Researcher: The target is a cyanobacterial nucleotidyltransferase domain-containing protein: MPSTQPRRKLLTILTPLREYLQQEYQERLDRIILFGSHARDEATDTSDIDVLIVLEDPVNASEELRRTSQFIAQLCLDHNLLISRLFMGRSRFETENSPLLRNIRSDGIVL

The starting binder is a nanobody: QVQLQESGGGLVQPGGSLRLSCAASGFTLSGYLMSWVRQAPEKGLEWVSTIGVLAGVTYYKDSVKGRFTVSRDNAKNTLYLQMNSLKPEDAAQYYCARVFFLNIKTGNPEIDLRGQGTQVTVSS

Folding the sequences together gives this model.
Amino acid sequence: MPSTQPRRKLLTILTPLREYLQQEYQERLDRIILFGSHARDEATDTSDIDVLIVLEDPVNASEELRRTSQFIAQLCLDHNLLISRLFMGRSRFETENSPLLRNIRSDGIVL
Amino acid sequence: QVQLQESGGGLVQPGGSLRLSCAASGFTLSGYLMSWVRQAPEKGLEWVSTIGVLAGVTYYKDSVKGRFTVSRDNAKNTLYLQMNSLKPEDAAQYYCARVFFLNIKTGNPEIDLRGQGTQVTVSS
């Protein structure tokens, strides 16, 4: 594993992302989890930053994608990176037994 | 000045309880991941528990689940660790820490800031 230097580069995009989500959702924001290649320290310069955003129920993922789209697009442009985001409710996150969610619950990086 | 001040440590018998406190100044606790970590003599830092931002989702090292409870009081800007059913292996210097990330697989937090710690001693 490389040192903590790659995670310092991620802080420049993940910190404003966390702050935006905290402001936008307030107490409804349950947790933010980095997953995929960046969480496994396997990312390349072209790898998406994969984040799961868990909110208090109920959640309409399409509405939350639209609500956050302008901020995410600007953040991606400012840093020349791609962010891939998923929204789901707390109930689904805690109970769904899919390979993706099992991996996120066991291997993700909480923000 | 940003700082963390731990208190509440002491000497207890096995099976006893202690409540640790961590007062934060210079920042708002609920905006950050906050962890308890501990260090026994001749050992490295060991992660114990983390509480998440805002909604306060909690995470625990397996060996303390069911015995320890992390919490915070936002009005007092103070983090707590309630430790019940203490065992000799829990004896350590306990630190409160502000963290950037928690790696769920390893349980290792990326520490930003920590206090000076408070000593917990468990004697037979």

Where do they meet?

Modeller: CDR3 runs along target S106 to V110 and reaches L11, CDR2 meets target Q22, D30 and R31, and CDR1 touches target Q22, V110 and L111. Numbering is sequential along each chain, without an antibody scheme. All structures and outcomes here are computed, not measured.

Researcher: Binder F101 rests against target R7, L11, I109 and L111, binder L102 pairs backbones with target V110, and binder E110 grazes target R7. Is the F101W, L102G, E110Y design a stronger binder than the start?

Modeller: No, it is predicted to be far weaker, with no reliable pose. The three swaps can't be separated.

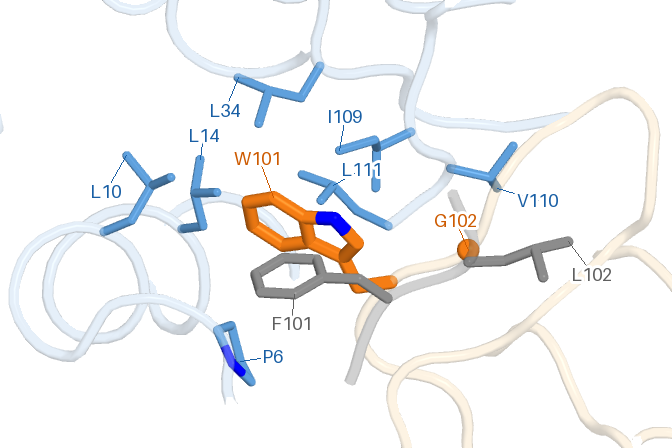
F101W and L102G near target I109, V110 and L111, with old side chains gray, new ones orange and target residues blue. Throughout, dashed lines are the polar contacts of just the one model drawn; the discussion ignores those that don't recur across predictions.

Researcher: Rank F101L with E110Y, at two of those CDR3 positions, against the running best.

Modeller: The running best is predicted to bind more strongly. The variant's placement is uncertain; losing either the ring or the charge might matter.

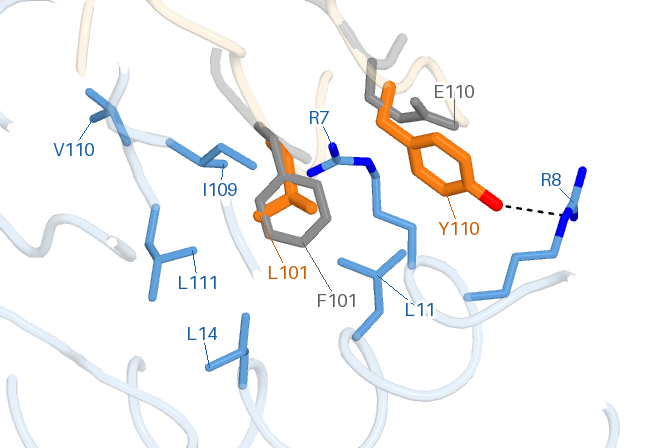
F101L and E110Y near target R7, R8 and L11.

Researcher: Is L102Y alone, at the backbone bond to target V110, predicted to bind more strongly?

Modeller: No, it appears to bind more weakly in the model, with no dependable pose to show why.

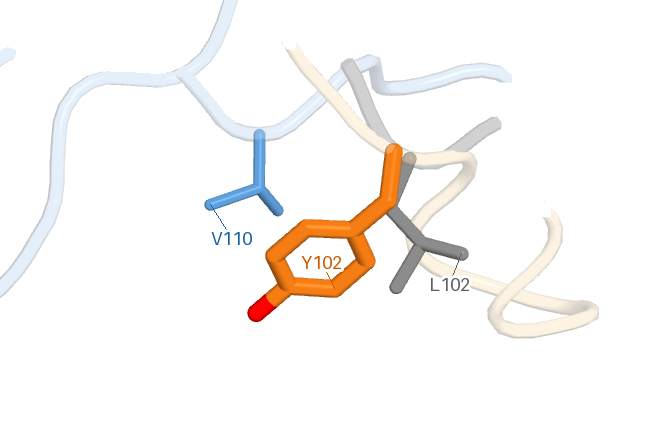
L102Y beside target V110.

Researcher: Is L102I, at that same bond, a stronger binder?

Modeller: No, it's predicted to be much weaker, its pose unresolved. Branching close to the main chain may disturb the backbone pairing.

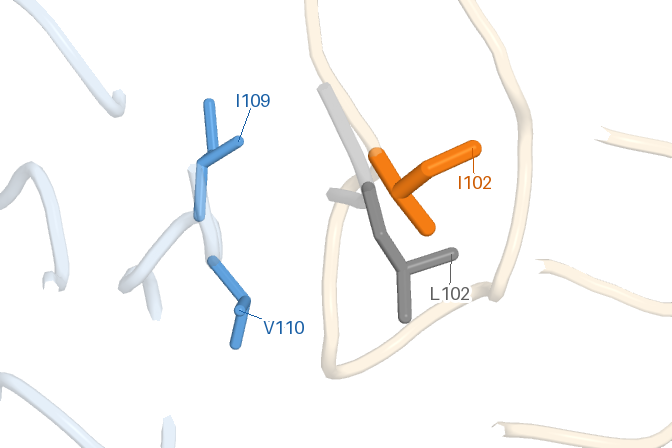
L102I beside target I109 and V110.

Researcher: Binder V57 touches target D30 and R31, binder Y59 touches target V110, and binder N103 brushes target G108 and I109. Do V57H, Y59L and N103T together weaken binding?

Modeller: Yes, sharply, in the prediction. No clear pose emerges, and no single swap can be blamed.

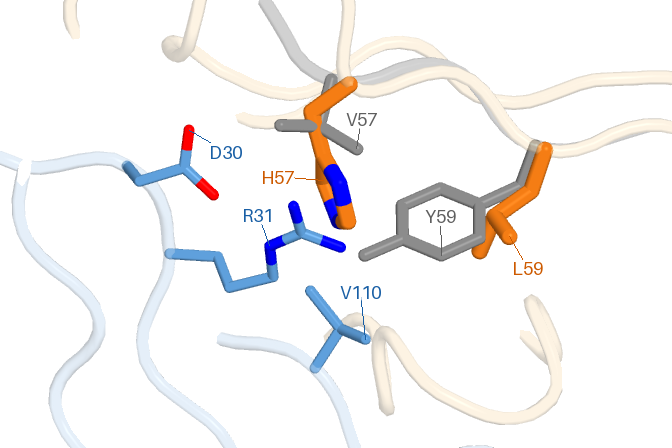
V57H and Y59L, laid onto the earlier pose, near target D30, R31 and V110.

Researcher: Binder L33 lies against target V110 and L111, binder A55 against target D30, and binder F100 against target L11. Would you expect L33T, A55I and F100W to help?

Modeller: No, I'd expect them to hinder engagement severely. Lost hydrophobic contact or crowding could contribute, but the pose is too uncertain to tell.

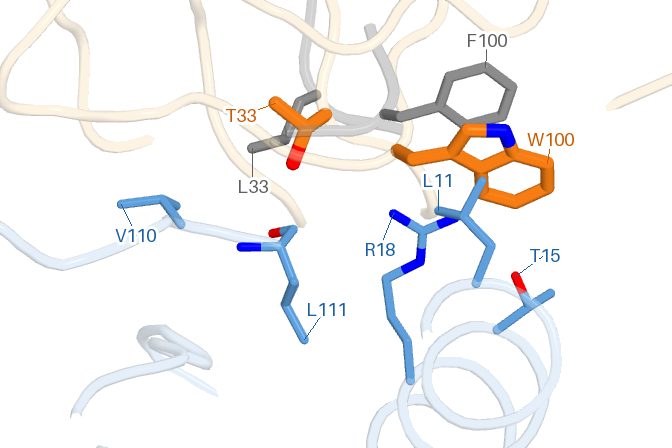
F100W and L33T near target L11, V110 and L111.

Researcher: Binder K105 pairs backbones with target S106 and touches target D107. Does K105M, with A55G by target D30 and L102R by target V110, beat the running best?

Modeller: No, predicted binding is far weaker. Without a trustworthy pose, the cause stays open.

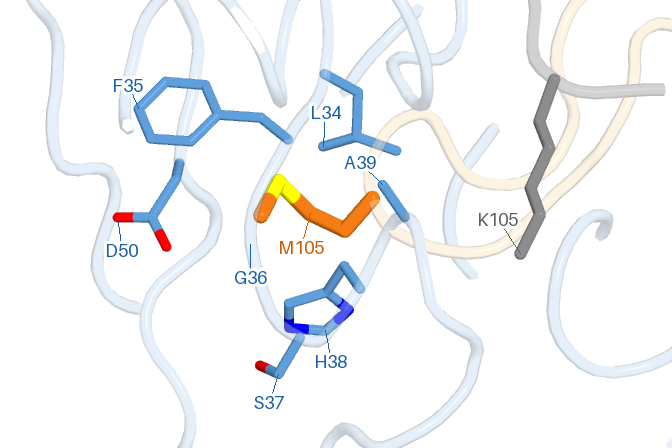
K105M, laid onto the earlier pose, with target F35, H38 and D50.

Researcher: Binder V53 grazes target Q22, and binder F101 sits among target R7, L11, I109 and L111. Rank V53F with F101Y against the running best.

Modeller: The variant is predicted to be stronger and becomes the running best. Its F53 reaches target Q22, L29 and I32, while its Y101 keeps the same neighbours. Binder L54 loses target Q22, and binder K105 loses its backbone bond. Added packing may outweigh those losses, but neither swap is isolated.

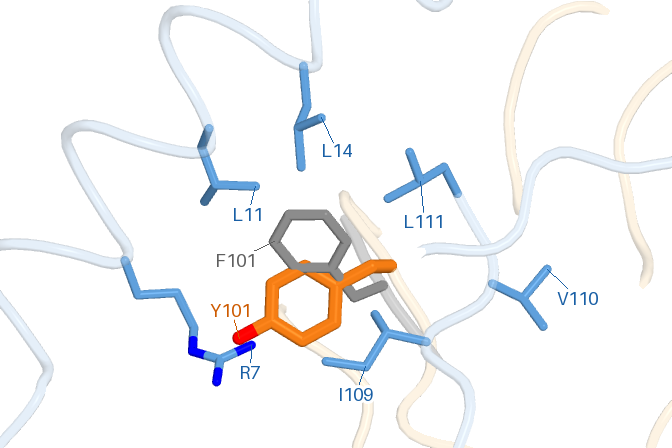
F101Y among target R7, L11, I109 and L111.

Researcher: Binder E110 now just brushes target L11. Is E110I predicted to bind more strongly?

Modeller: No, it is modelled as weaker. Isoleucine finds no lasting contact; a negative charge may better suit the neighbourhood of target R7 and R8.

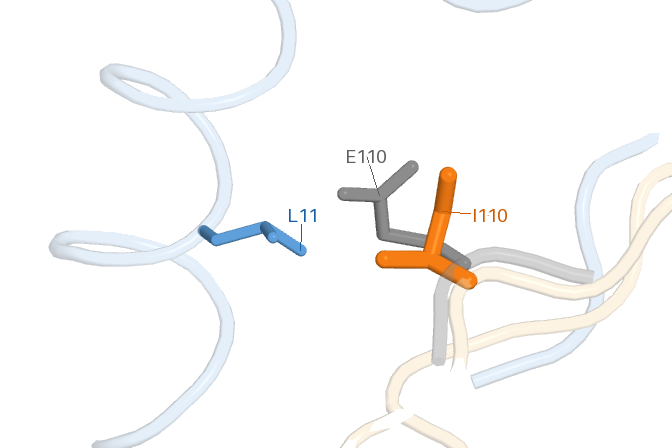
E110I near target L11.

Researcher: Is Y101E, replacing the ring against target R7, L11, I109 and L111, a stronger binder?

Modeller: No, it's predicted to be far weaker, with no settled pose. This largely hydrophobic patch probably tolerates a carboxylate poorly.

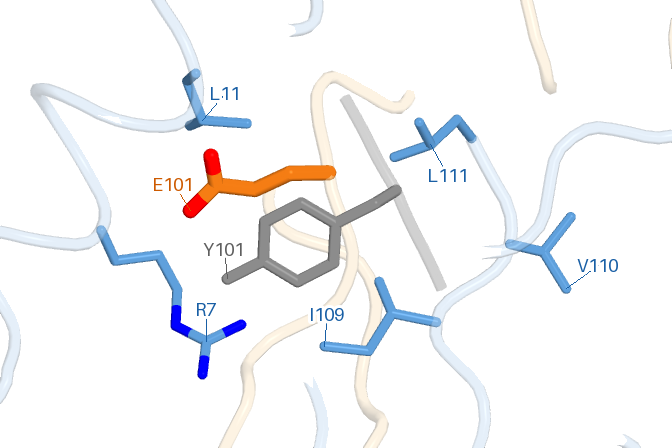
Y101E, laid onto the earlier pose, near target R7, L11 and I109.

Researcher: Binder F53 contacts target Q22, L29 and I32, binder N103 contacts target I109, and binder E110 grazes target L11. Do F53S, N103S and E110D weaken binding?

Modeller: No, they strengthen predicted binding, and all three carry forward. Binder S53 hydrogen-bonds to target Q22, and binder D110 forms a salt bridge with target R8. Binder L54 and K105 regain their lost contacts, though binder S103 only skims target G108 and I109, and binder Y101 loses target L111. The new polar pairings plausibly explain the gain.

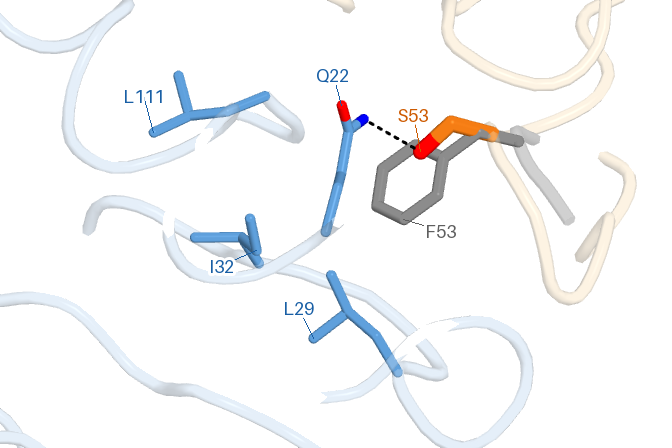
F53S near target Q22, L29 and I32.

Researcher: Would you expect S53F alone, replacing the serine bonded to target Q22, to help?

Modeller: No, I'd expect it to hinder engagement. The ring touches target L29 and I32 but can't make that hydrogen bond, which seems worth more here than the packing.

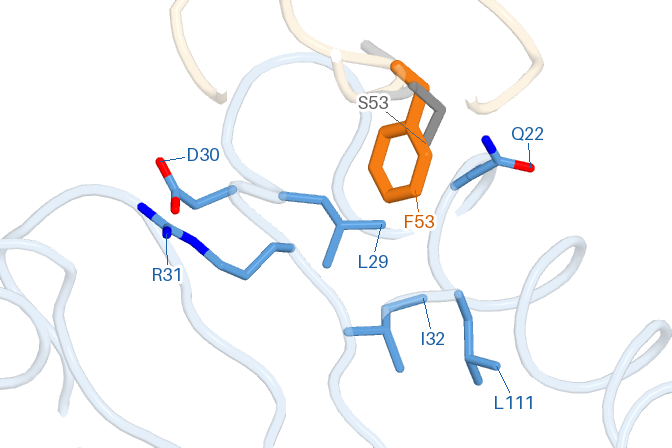
S53F near target Q22, L29 and I32.

Researcher: Binder Y59 leans on target V110, and binder I111 has a backbone hydrogen bond to target R8. Is Y59I with I111L stronger than the running best?

Modeller: No, it is computed to be much weaker. It has no convincing pose, and either swap could be responsible.

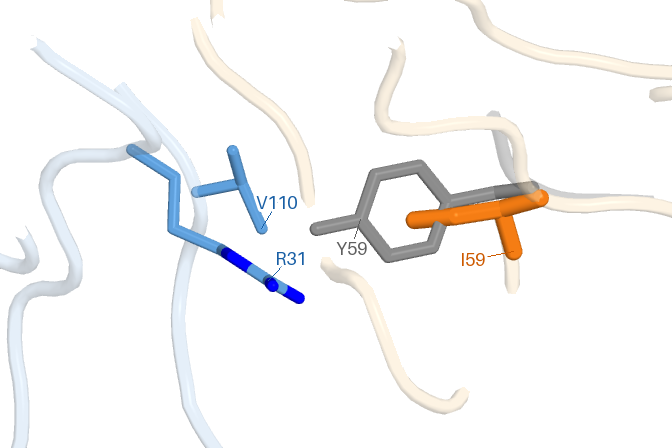
Y59I, laid onto the earlier pose, near target R31 and V110.

Researcher: Rank L33I, at CDR1's contact with target V110 and L111, against the running best.

Modeller: The running best is predicted to bind far more strongly, and the variant can't be placed reliably. Both side chains are hydrophobic and equal in size, so shape probably matters.

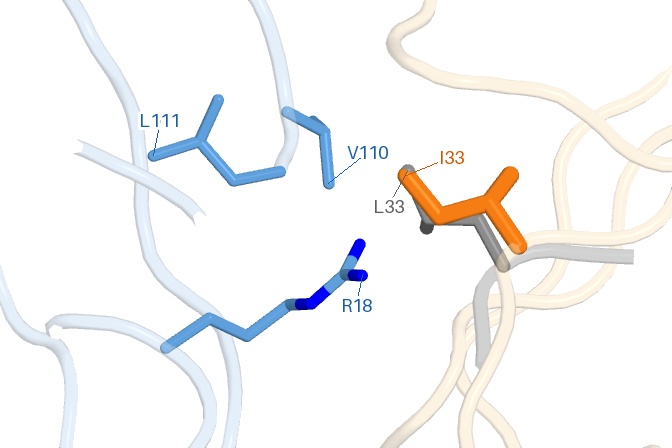
L33I near target R18, V110 and L111.

Researcher: Binder V57 touches target R31, while binder F100 and D110 both meet target R8. Is the V57Q, F100Q, D110Q design predicted to bind more strongly?

Modeller: No, it is modelled as far weaker, with an uncertain pose. Removing both the ring and the salt bridge beside that arginine may contribute.

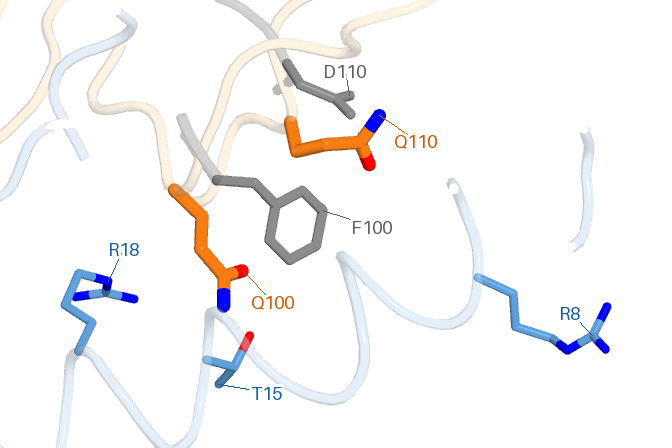
F100Q and D110Q near target R8, T15 and R18.

Researcher: Binder L54 nestles against target Q22, Q26 and L29. Is L54N a stronger binder?

Modeller: No, it's predicted to be weaker. Asparagine touches target D30 instead, and binder S53 loses its bond to target Q22, although binder Y59 gains one to target R31. Leucine's packing likely helps position CDR2.

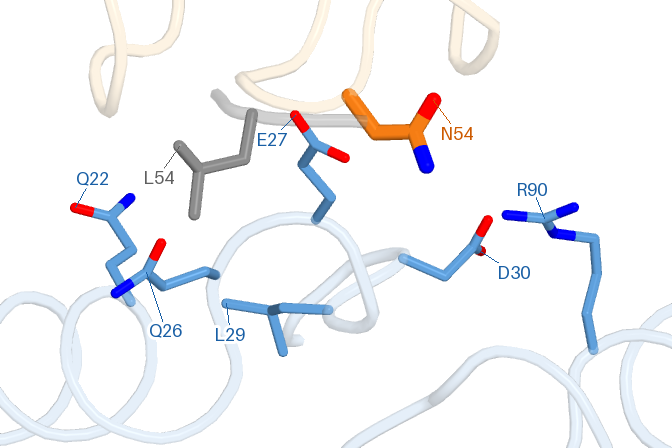
L54N near target Q22, Q26, L29 and D30.

Researcher: Binder L102 still pairs backbones with target V110. Does L102W weaken binding?

Modeller: No, it strengthens predicted binding and is kept. Tryptophan retains the bond and adds packing against target V110, while binder Y59 leaves that valine and hydrogen-bonds to target R31. The indole may cover the valine particularly well. Tyrosine fares worse here, albeit in the starting background, so aromaticity alone may not suffice.

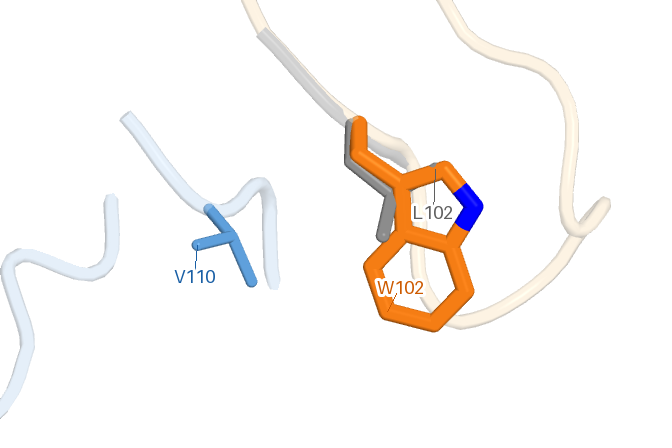
L102W beside target V110.

Researcher: Binder V57 rests on target R31. Would you expect V57I to help?

Modeller: No, predicted engagement seems unaffected, so valine stays. Isoleucine adds contact with target D30, but binder Y59 loses its bond to target R31; the two may cancel.

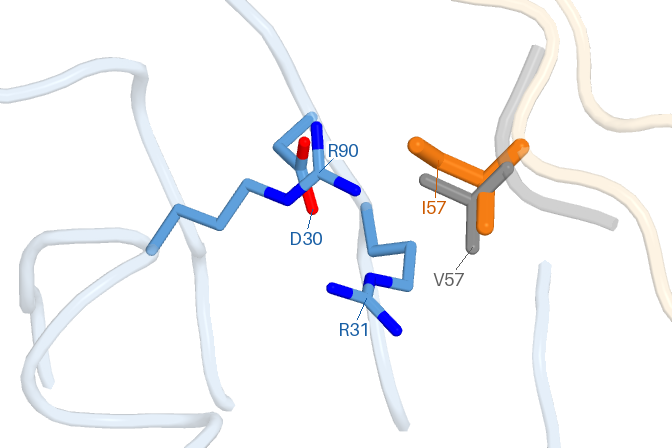
V57I near target D30 and R31.

Researcher: Which design is best overall?

Modeller: The one carrying V53S, F101Y, L102W, N103S and E110D, which has a confidently modelled interface and is predicted to bind far more strongly than the start: QVQLQESGGGLVQPGGSLRLSCAASGFTLSGYLMSWVRQAPEKGLEWVSTIGSLAGVTYYKDSVKGRFTVSRDNAKNTLYLQMNSLKPEDAAQYYCARVFYWSIKTGNPDIDLRGQGTQVTVSS

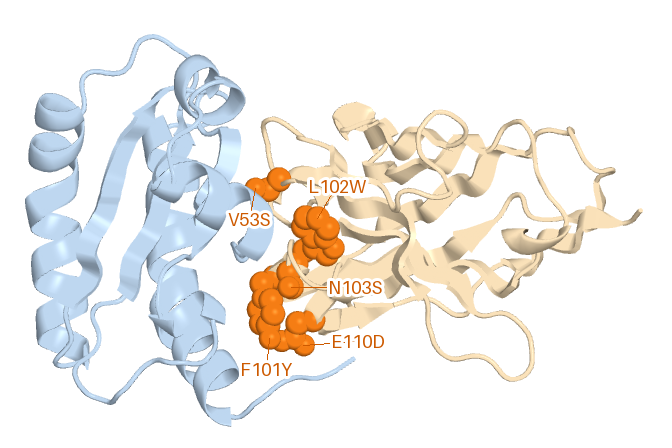
The final complex, target pale blue and binder pale orange, with side chains that differ from the start as orange spheres.

Researcher: What does this target want from a binder?

Modeller: The predictions favor backbone pairing from binder 102, 104 and 105 to target V110, G108 and S106, surrounded by hydrophobic contact. That means leucine at binder 33 and tryptophan at binder 102 against target V110, and probably aromatic rings at binder 100 and 101 against target L11.

In CDR2, they favor serine at 53 bonding to target Q22 and leucine at 54, while 57 accepts valine or isoleucine. An acid at binder 110 also looks useful, though its salt bridge isn't among the final design's main contacts.

They argue against isoleucine at binder 33, 102 or 110, tyrosine at 102, glutamate at 101, asparagine at 54, and phenylalanine in place of serine at 53. Even a conservative-looking swap can carry a large predicted cost beside target V110.